Student: The target is carboxymuconolactone decarboxylase: MELSMDKGNKFVEETQSPESAAAWKKQLDEFAPGSSDWVVGAVFGGTYQREGLELRDRQMLNMAALAAMGGVEPQLTGHIKTAVDVAGMSKEEVAECFVHLMPYIGVPKTLAAMRCMKAALEG

The starting nanobody, numbered sequentially along its chain, is: QLQLVESGGGLVQAGGSMRLSCAASGTVPIYVMGWHRQAPGKQRELVAKISGRGTKYDDSVKGRFTISRDNTKNTVYLQMNSLKVEDTAVYYCAAISLGRGIKEYWGQGTQVTVSS

Here is the predicted structure of the unmutated complex.
Amino acid sequence: MELSMDKGNKFVEETQSPESAAAWKKQLDEFAPGSSDWVVGAVFGGTYQREGLELRDRQMLNMAALAAMGGVEPQLTGHIKTAVDVAGMSKEEVAECFVHLMPYIGVPKTLAAMRCMKAALEG
Amino acid sequence: QLQLVESGGGLVQAGGSMRLSCAASGTVPIYVMGWHRQAPGKQRELVAKISGRGTKYDDSVKGRFTISRDNTKNTVYLQMNSLKVEDTAVYYCAAISLGRGIKEYWGQGTQVTVSS
Repeated sequence: MELSMDKGNKFVEETQSPESAAAWKKQLDEFAPGSSDWVVGAVFGGTYQREGLELRDRQMLNMAALAAMGGVEPQLTGHIKTAVDVAGMSKEEVAECFVHLMPYIGVPKTLAAMRCMKAALEG
Repeated sequence: QLQLVESGGGLVQAGGSMRLSCAASGTVPIYVMGWHRQAPGKQRELVAKISGRGTKYDDSVKGRFTISRDNTKNTVYLQMNSLKVEDTAVYYCAAISLGRGIKEYWGQGTQVTVSS
């Protein structure tokens, strides 16, 4: 698997606002300089550059993992925004993803994910 | 595979208007569409792009050019108003897909000539 800073930077540029990208990069780099480069190269320039899945598939997997993990509301909220704004999912489809997960993650984590959806789409 | 076909170019007098169209055909989902231009002796430059995150314009065309997109036809348009001789260039349609890796696609280009 190739890891590419160039492709990663372009992917971030096309999928995130400059303000959003700067915020998480600063959060990582402030205390661990250079650590945001790993995310750019390994995630956006790495796993996202493989040909086996569409962006929508990747966003559904990401939302499922983050909802199951819990305690990562900023990340889940951001991935919901990407699912709607970039991957072309409707808000109804995102809600259906979380309903589908309920047997596996339980009602409390489903409700937490719904709160992230509300935050992502309303605010 | 994705094919981009531009139309609408030609000759126009300064101060006039022109509309470019670009239709995308193929099975690849397209996230970003846009227009670049290349004037004689110069490098290709971004003019405008449109995506689910909105639009972006080069400073030299803000207020004069408008990009729009019909997602049902997978077609992007560039409305060019108040044209200047400096807008003379070959205009290229571009598309970006994101799902199976980031990939760029380019059209053949259409000539826009603005006469004084």

How does it sit?

Tutor: These structures and binding outcomes are predictions, with no measurements behind them. The binder's CDR3 supplies most contacts. Leu98 rests against target Phe11, Glu14 and Leu55, and Ile102 against target Lys7, Lys10 and Gln49. Arg100, Lys103 and Glu104 form salt bridges with target Glu54, Glu51 and Lys10, respectively. In CDR2, Lys49 pairs with target Glu14, while in CDR1, Tyr31 touches target Val86. This design is our initial reference.

Student: What do the binder substitutions Leu98Asp and Arg100His do together?

Tutor: Predicted affinity falls sharply, and the variant cannot be placed reliably. Aspartate would put a negative charge beside target Phe11 and Glu14, while histidine probably gives up the salt bridge to target Glu54. Either could contribute.

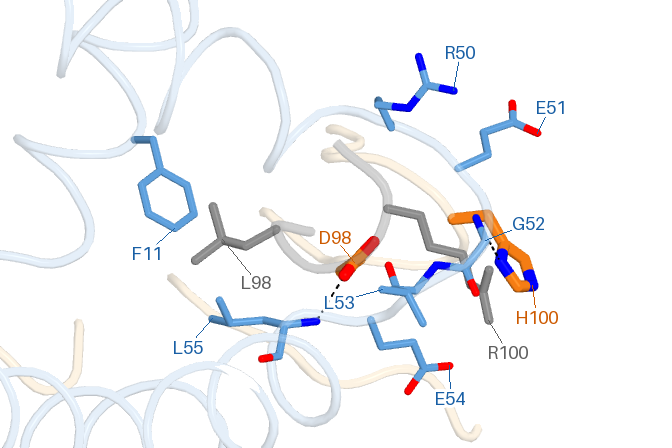
Leu98Asp and Arg100His near target Phe11, Glu54 and Leu55, with old side chains gray, new ones orange and target residues blue. The close-ups each come from a single predicted structure, whose polar contacts are dashed; some don't hold up in repeat predictions, and the text doesn't count them.

Student: And Leu98His alone?

Tutor: It is predicted to destabilize the complex greatly. No dependable pose emerges, but a rigid, polar ring presumably fits poorly where leucine meets the hydrophobic target residues Phe11 and Leu55.

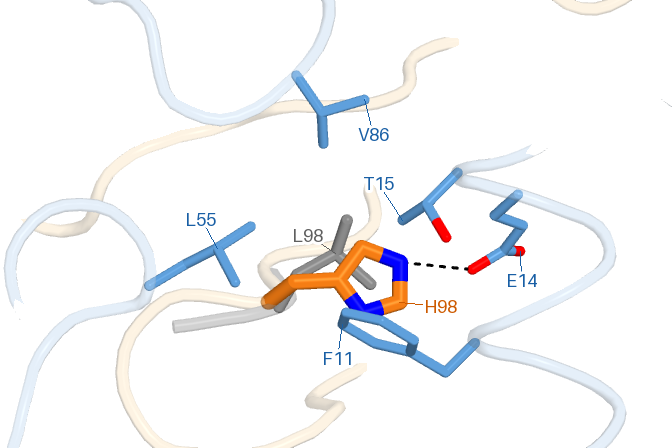
Leu98His beside target Phe11, Glu14 and Leu55.

Student: How about Tyr31Arg with Gly99His?

Tutor: Predicted affinity is about the same. Arg31 trades packing against target Val86 for a hydrogen bond to its backbone. His99 touches target Glu54 and makes a backbone bond with target Leu55, but binder Gly101 loses its bond to target Tyr48. Gains and losses may cancel.

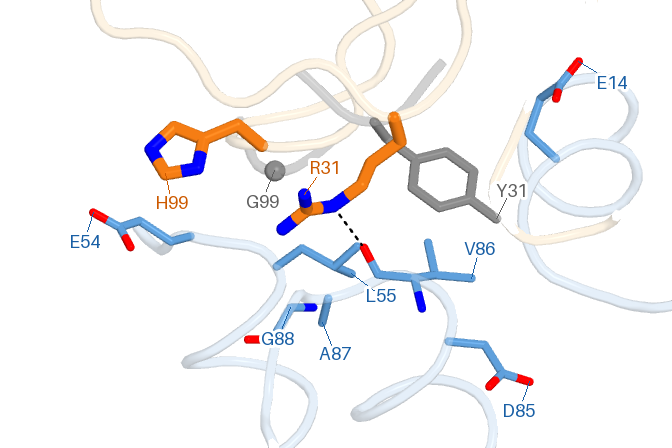
Tyr31Arg and Gly99His with target Glu54, Leu55 and Val86.

Student: What about Tyr31Phe with Gly101Arg?

Tutor: The pair is predicted to impair binding severely, leaving no trustworthy pose. Binder Gly101 bonds backbone to backbone with target Tyr48, and that close approach may leave no room for arginine, though this variant doesn't separate the substitutions.

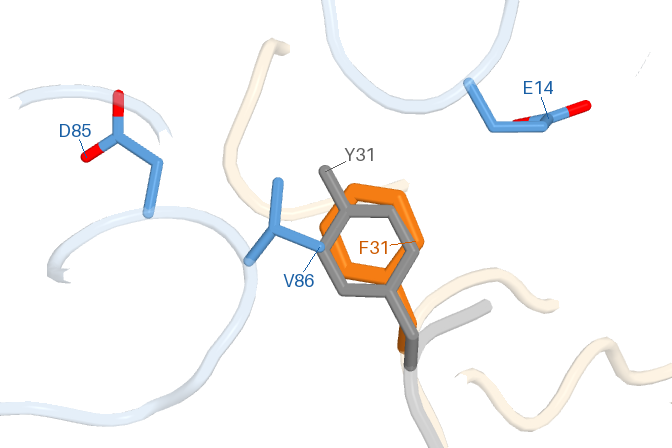
Tyr31Phe near target Glu14, Asp85 and Val86.

Student: What does Leu98Ile do?

Tutor: Predicted affinity holds steady. Isoleucine keeps the contacts with target Phe11 and Leu55 while losing target Glu14. Set beside the histidine result, this suggests that aliphatic character matters more here than exact branching.

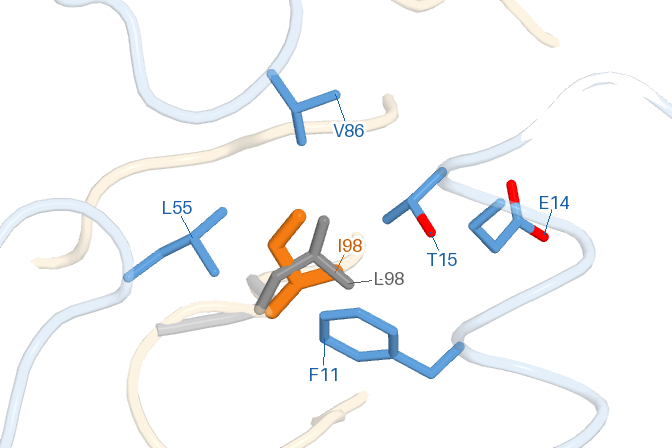
Leu98Ile among target Phe11, Glu14 and Leu55.

Student: And Arg53Lys, in CDR2?

Tutor: There is little change in predicted binding. Lysine, also long and positive, preserves the packing against target Thr15 and Gln16 and the hydrogen bond to the latter's backbone. It leaves target Ser17 and reaches target Glu13 and Glu14, with no evident benefit.

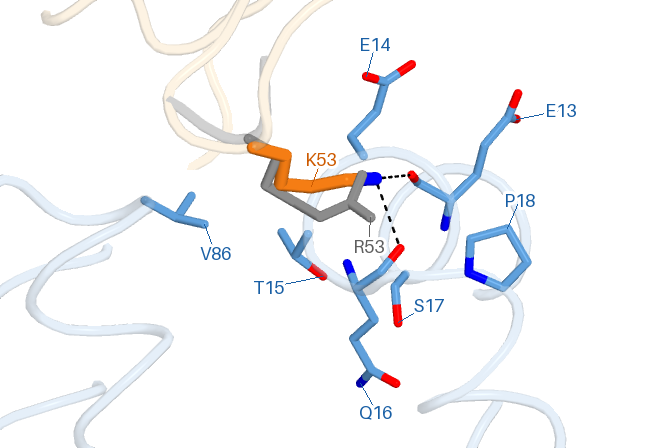
Arg53Lys alongside target Glu13, Thr15 and Gln16.

Student: How does Tyr31Leu with Gly99Pro fare?

Tutor: Predicted affinity drops steeply, and the binder's placement becomes uncertain. The backbone of binder Gly99 hydrogen-bonds to target Arg58, and proline's constrained ring could distort that stretch. Leucine also removes the aromatic ring against target Val86, so the cause is unresolved.

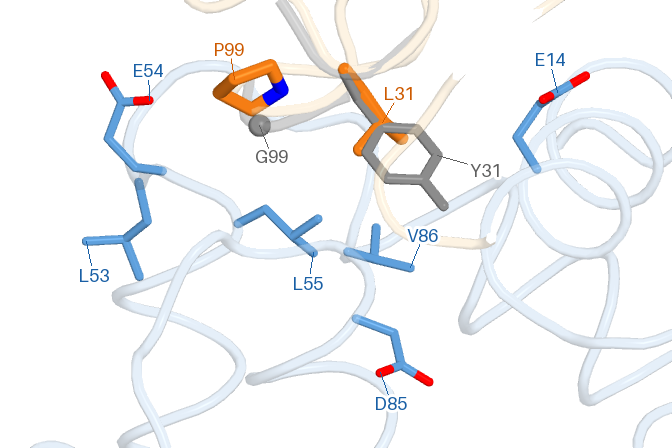
Tyr31Leu and Gly99Pro with target Glu54, Leu55 and Val86.

Student: What happens with Gly52Ser in the binder?

Tutor: The complex is predicted to be about as stable as before. Glycine only grazes target Asp85, whereas serine hydrogen-bonds to its backbone. That bond may merely repay the cost of displacing water.

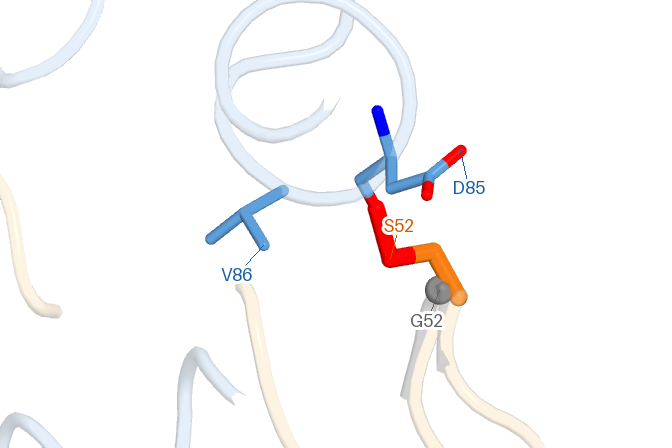
Gly52Ser next to target Asp85 and Val86.

Student: And Ile102His?

Tutor: It is predicted to impair binding, and its contacts cannot be assigned with confidence. Isoleucine lies against target Lys7, Lys10 and Gln49. Lysines have long hydrocarbon stems beneath their charged tips, which probably suit an aliphatic partner better than a polar ring.

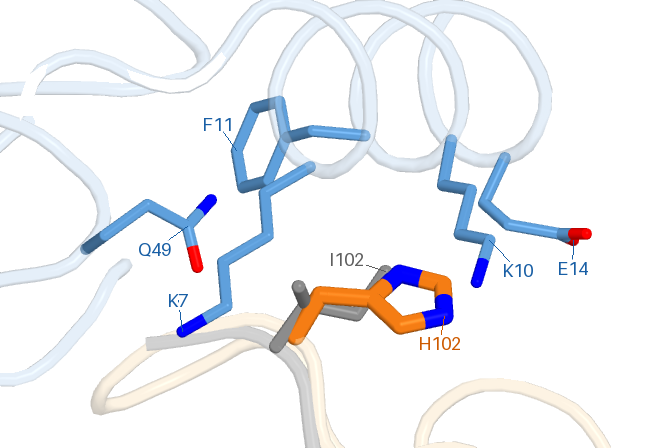
Ile102His near target Lys7, Lys10 and Gln49.

Student: What comes of Gly101Ser?

Tutor: Predicted affinity hardly moves. The backbone bond to target Tyr48 gives way to contact with target Gln49 and a hydrogen bond to target Glu51, while binder Gly99 switches its bond from target Arg58 to Leu55. The loop seems able to adjust around a small side chain.

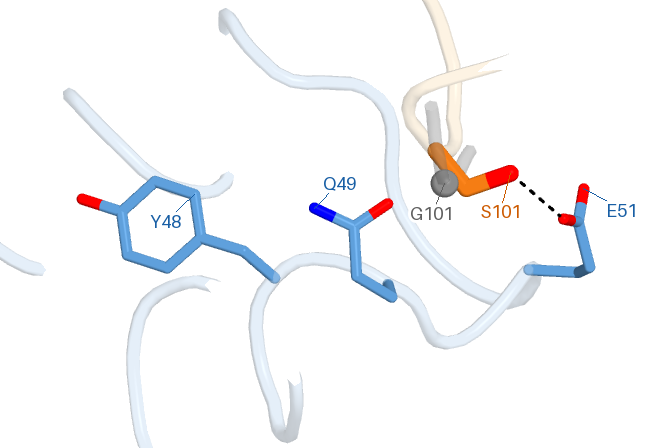
Gly101Ser with target Tyr48, Gln49 and Glu51.

Student: And Ile96Trp?

Tutor: It is predicted to be roughly neutral. Tryptophan rests against target Lys10, which isoleucine scarcely reaches. Meanwhile, target Phe11 loses contact with binder Leu98 and gains it with binder Ile102, so the added bulk appears mainly to redistribute packing.

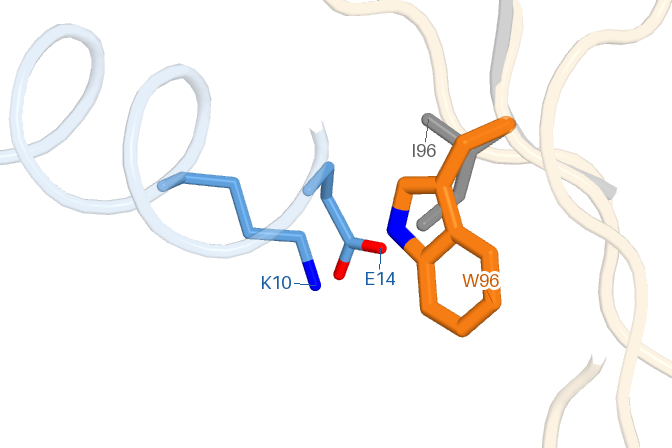
Ile96Trp beside target Lys10 and Glu14.

Student: What about Lys49Tyr with Ile102Trp?

Tutor: They are predicted to destabilize the complex badly, with no credible pose. Tyrosine cannot keep the salt bridge to target Glu14, and tryptophan may be too large beside target Lys7, Lys10 and Gln49. Their separate effects are unknown.

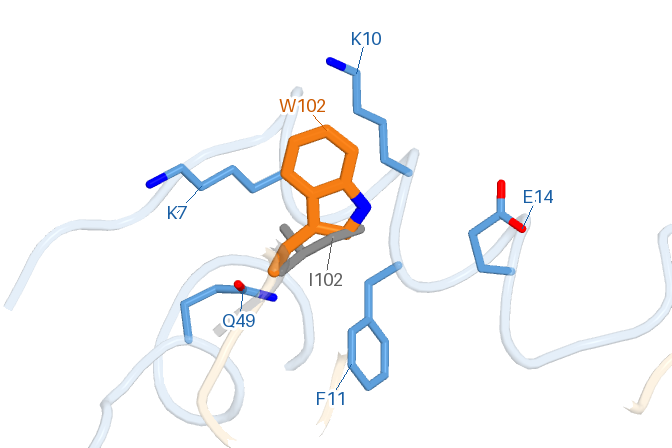
Ile102Trp among target Lys7, Lys10 and Gln49.

Student: How does Arg53Leu in the binder compare?

Tutor: Predicted affinity rises, and this variant replaces the starting design as the reference. Leucine gives up the hydrogen bond to target Gln16 but still lies against target Thr15 and Gln16, and it adds target Val86. A compact, nonpolar side chain may suit this surface better than a flexible, charged arginine or lysine.

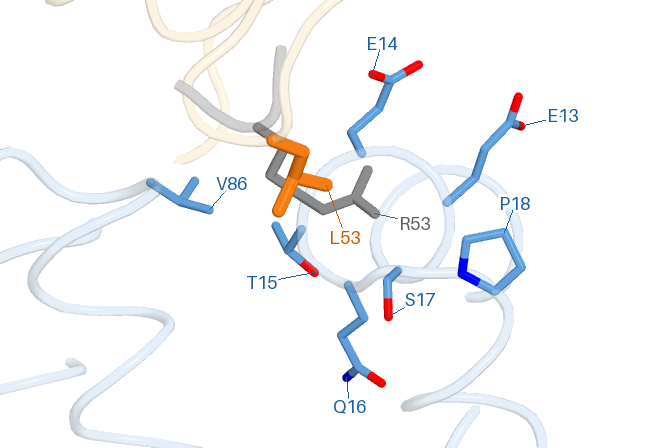
Arg53Leu near target Thr15, Gln16 and Val86.

Student: On that reference, what do Pro29Tyr and Leu98Gln do?

Tutor: A large fall in affinity is predicted, and the new contacts are unclear. Glutamine brings a polar amide to target Phe11 and Leu55, echoing the other polar replacements at binder position 98. Replacing the proline against target Glu54 could also matter.

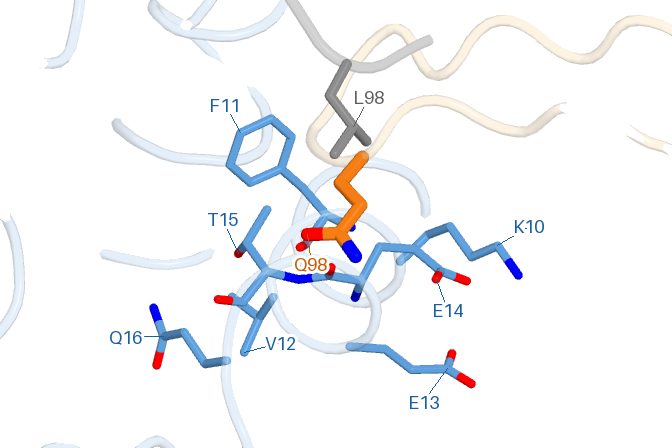
Leu98Gln, overlaid on the earlier design's pose, near target Phe11, Glu14 and Thr15.

Student: And Gly52Asn with Gly99Asn?

Tutor: Together they are predicted to stabilize the complex, and both join Arg53Leu in the reference. Asn52 hydrogen-bonds to the backbone of target Asp85. In place of glycine's bond to target Arg58, Asn99 touches target Glu54 and engages the backbone of target Leu55 through both its backbone and its side chain. Amides suit exposed backbone groups, which may outweigh lost packing, including that of binder Leu53 against target Val86. Neither substitution can be credited alone.

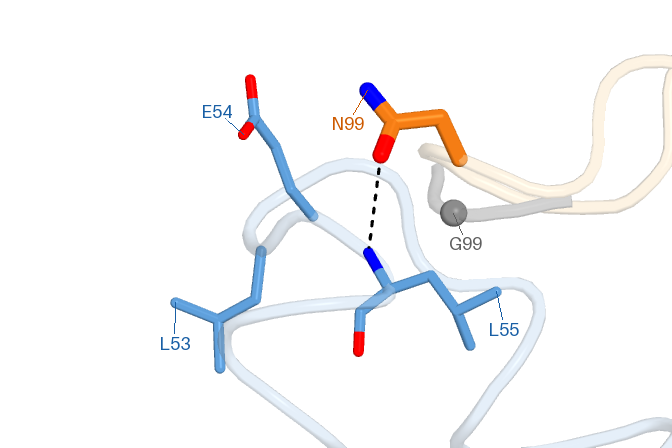
Gly99Asn alongside target Leu53, Glu54 and Leu55.

Student: What does Tyr31Phe do by itself?

Tutor: Predicted binding is essentially unchanged, so the reference stays. There, binder Tyr31 touches target Glu14 and Val86 and hydrogen-bonds to the Glu14 backbone. Phenylalanine retains only the Val86 contact, suggesting that the hydroxyl adds little overall.

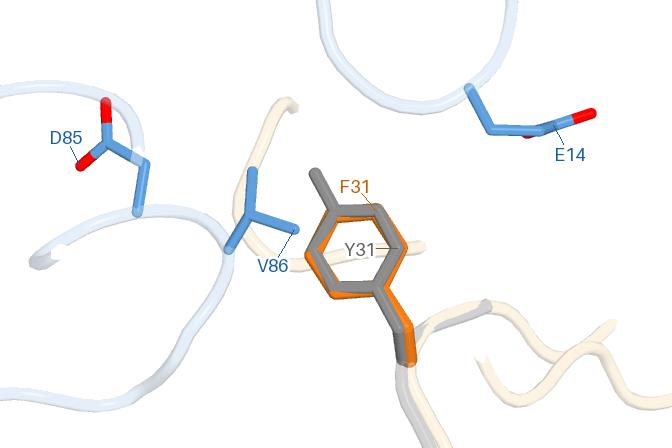
Tyr31Phe with target Glu14, Asp85 and Val86.

Student: And Tyr31His?

Tutor: It is predicted to improve binding greatly, and it is kept. Histidine lets go of target Glu14, but both rests against target Val86 and hydrogen-bonds to its backbone, while binder Leu53 gains contact with target Glu14. Phenylalanine offers Val86 only packing, and arginine, in an earlier pair, only the bond. Doing both may be histidine's advantage.

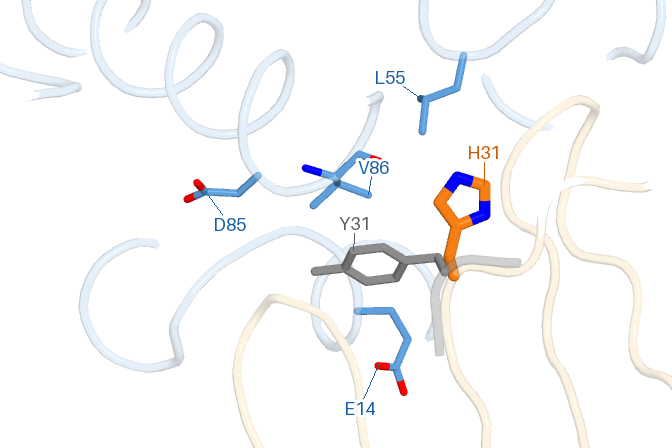
Tyr31His near target Glu14, Asp85 and Val86.

Student: Which variant ranks highest overall?

Tutor: The one carrying Tyr31His, Gly52Asn, Arg53Leu and Gly99Asn. Its interface is confidently modelled, and its predicted binding is far better than the starting design's. Its sequence is: QLQLVESGGGLVQAGGSMRLSCAASGTVPIHVMGWHRQAPGKQRELVAKISNLGTKYDDSVKGRFTISRDNTKNTVYLQMNSLKVEDTAVYYCAAISLNRGIKEYWGQGTQVTVSS

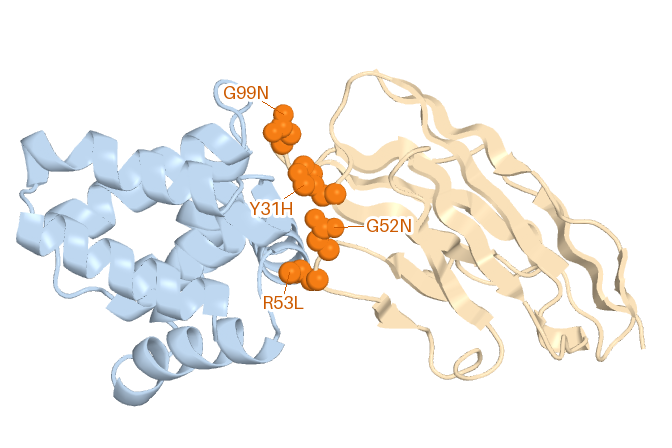
The whole final complex, with the target pale blue, the binder pale orange and side chains that differ from the start as orange spheres.

Student: So what does this target want from a binder?

Tutor: The predictions favor aliphatic anchors in CDR3: leucine or isoleucine at 98 against target Phe11, and isoleucine at 102 against target Lys7 and Lys10. Complementary charges surround them, with binder Lys49, Lys56, Arg100 and Lys103 facing target glutamates and binder Glu104 facing target Lys10, although no variant isolates those bridges.

They also favor leucine at binder position 53 and side chains that hydrogen-bond to the target's backbone: histidine at 31 for target Val86, and asparagines at 52 and 99, taken together, for target Asp85 and Leu55. They argue against polar residues at binder position 98 and histidine at 102. Proline at 99, arginine at 101 and tryptophan at 102 also look worth avoiding, though that evidence comes only from paired substitutions.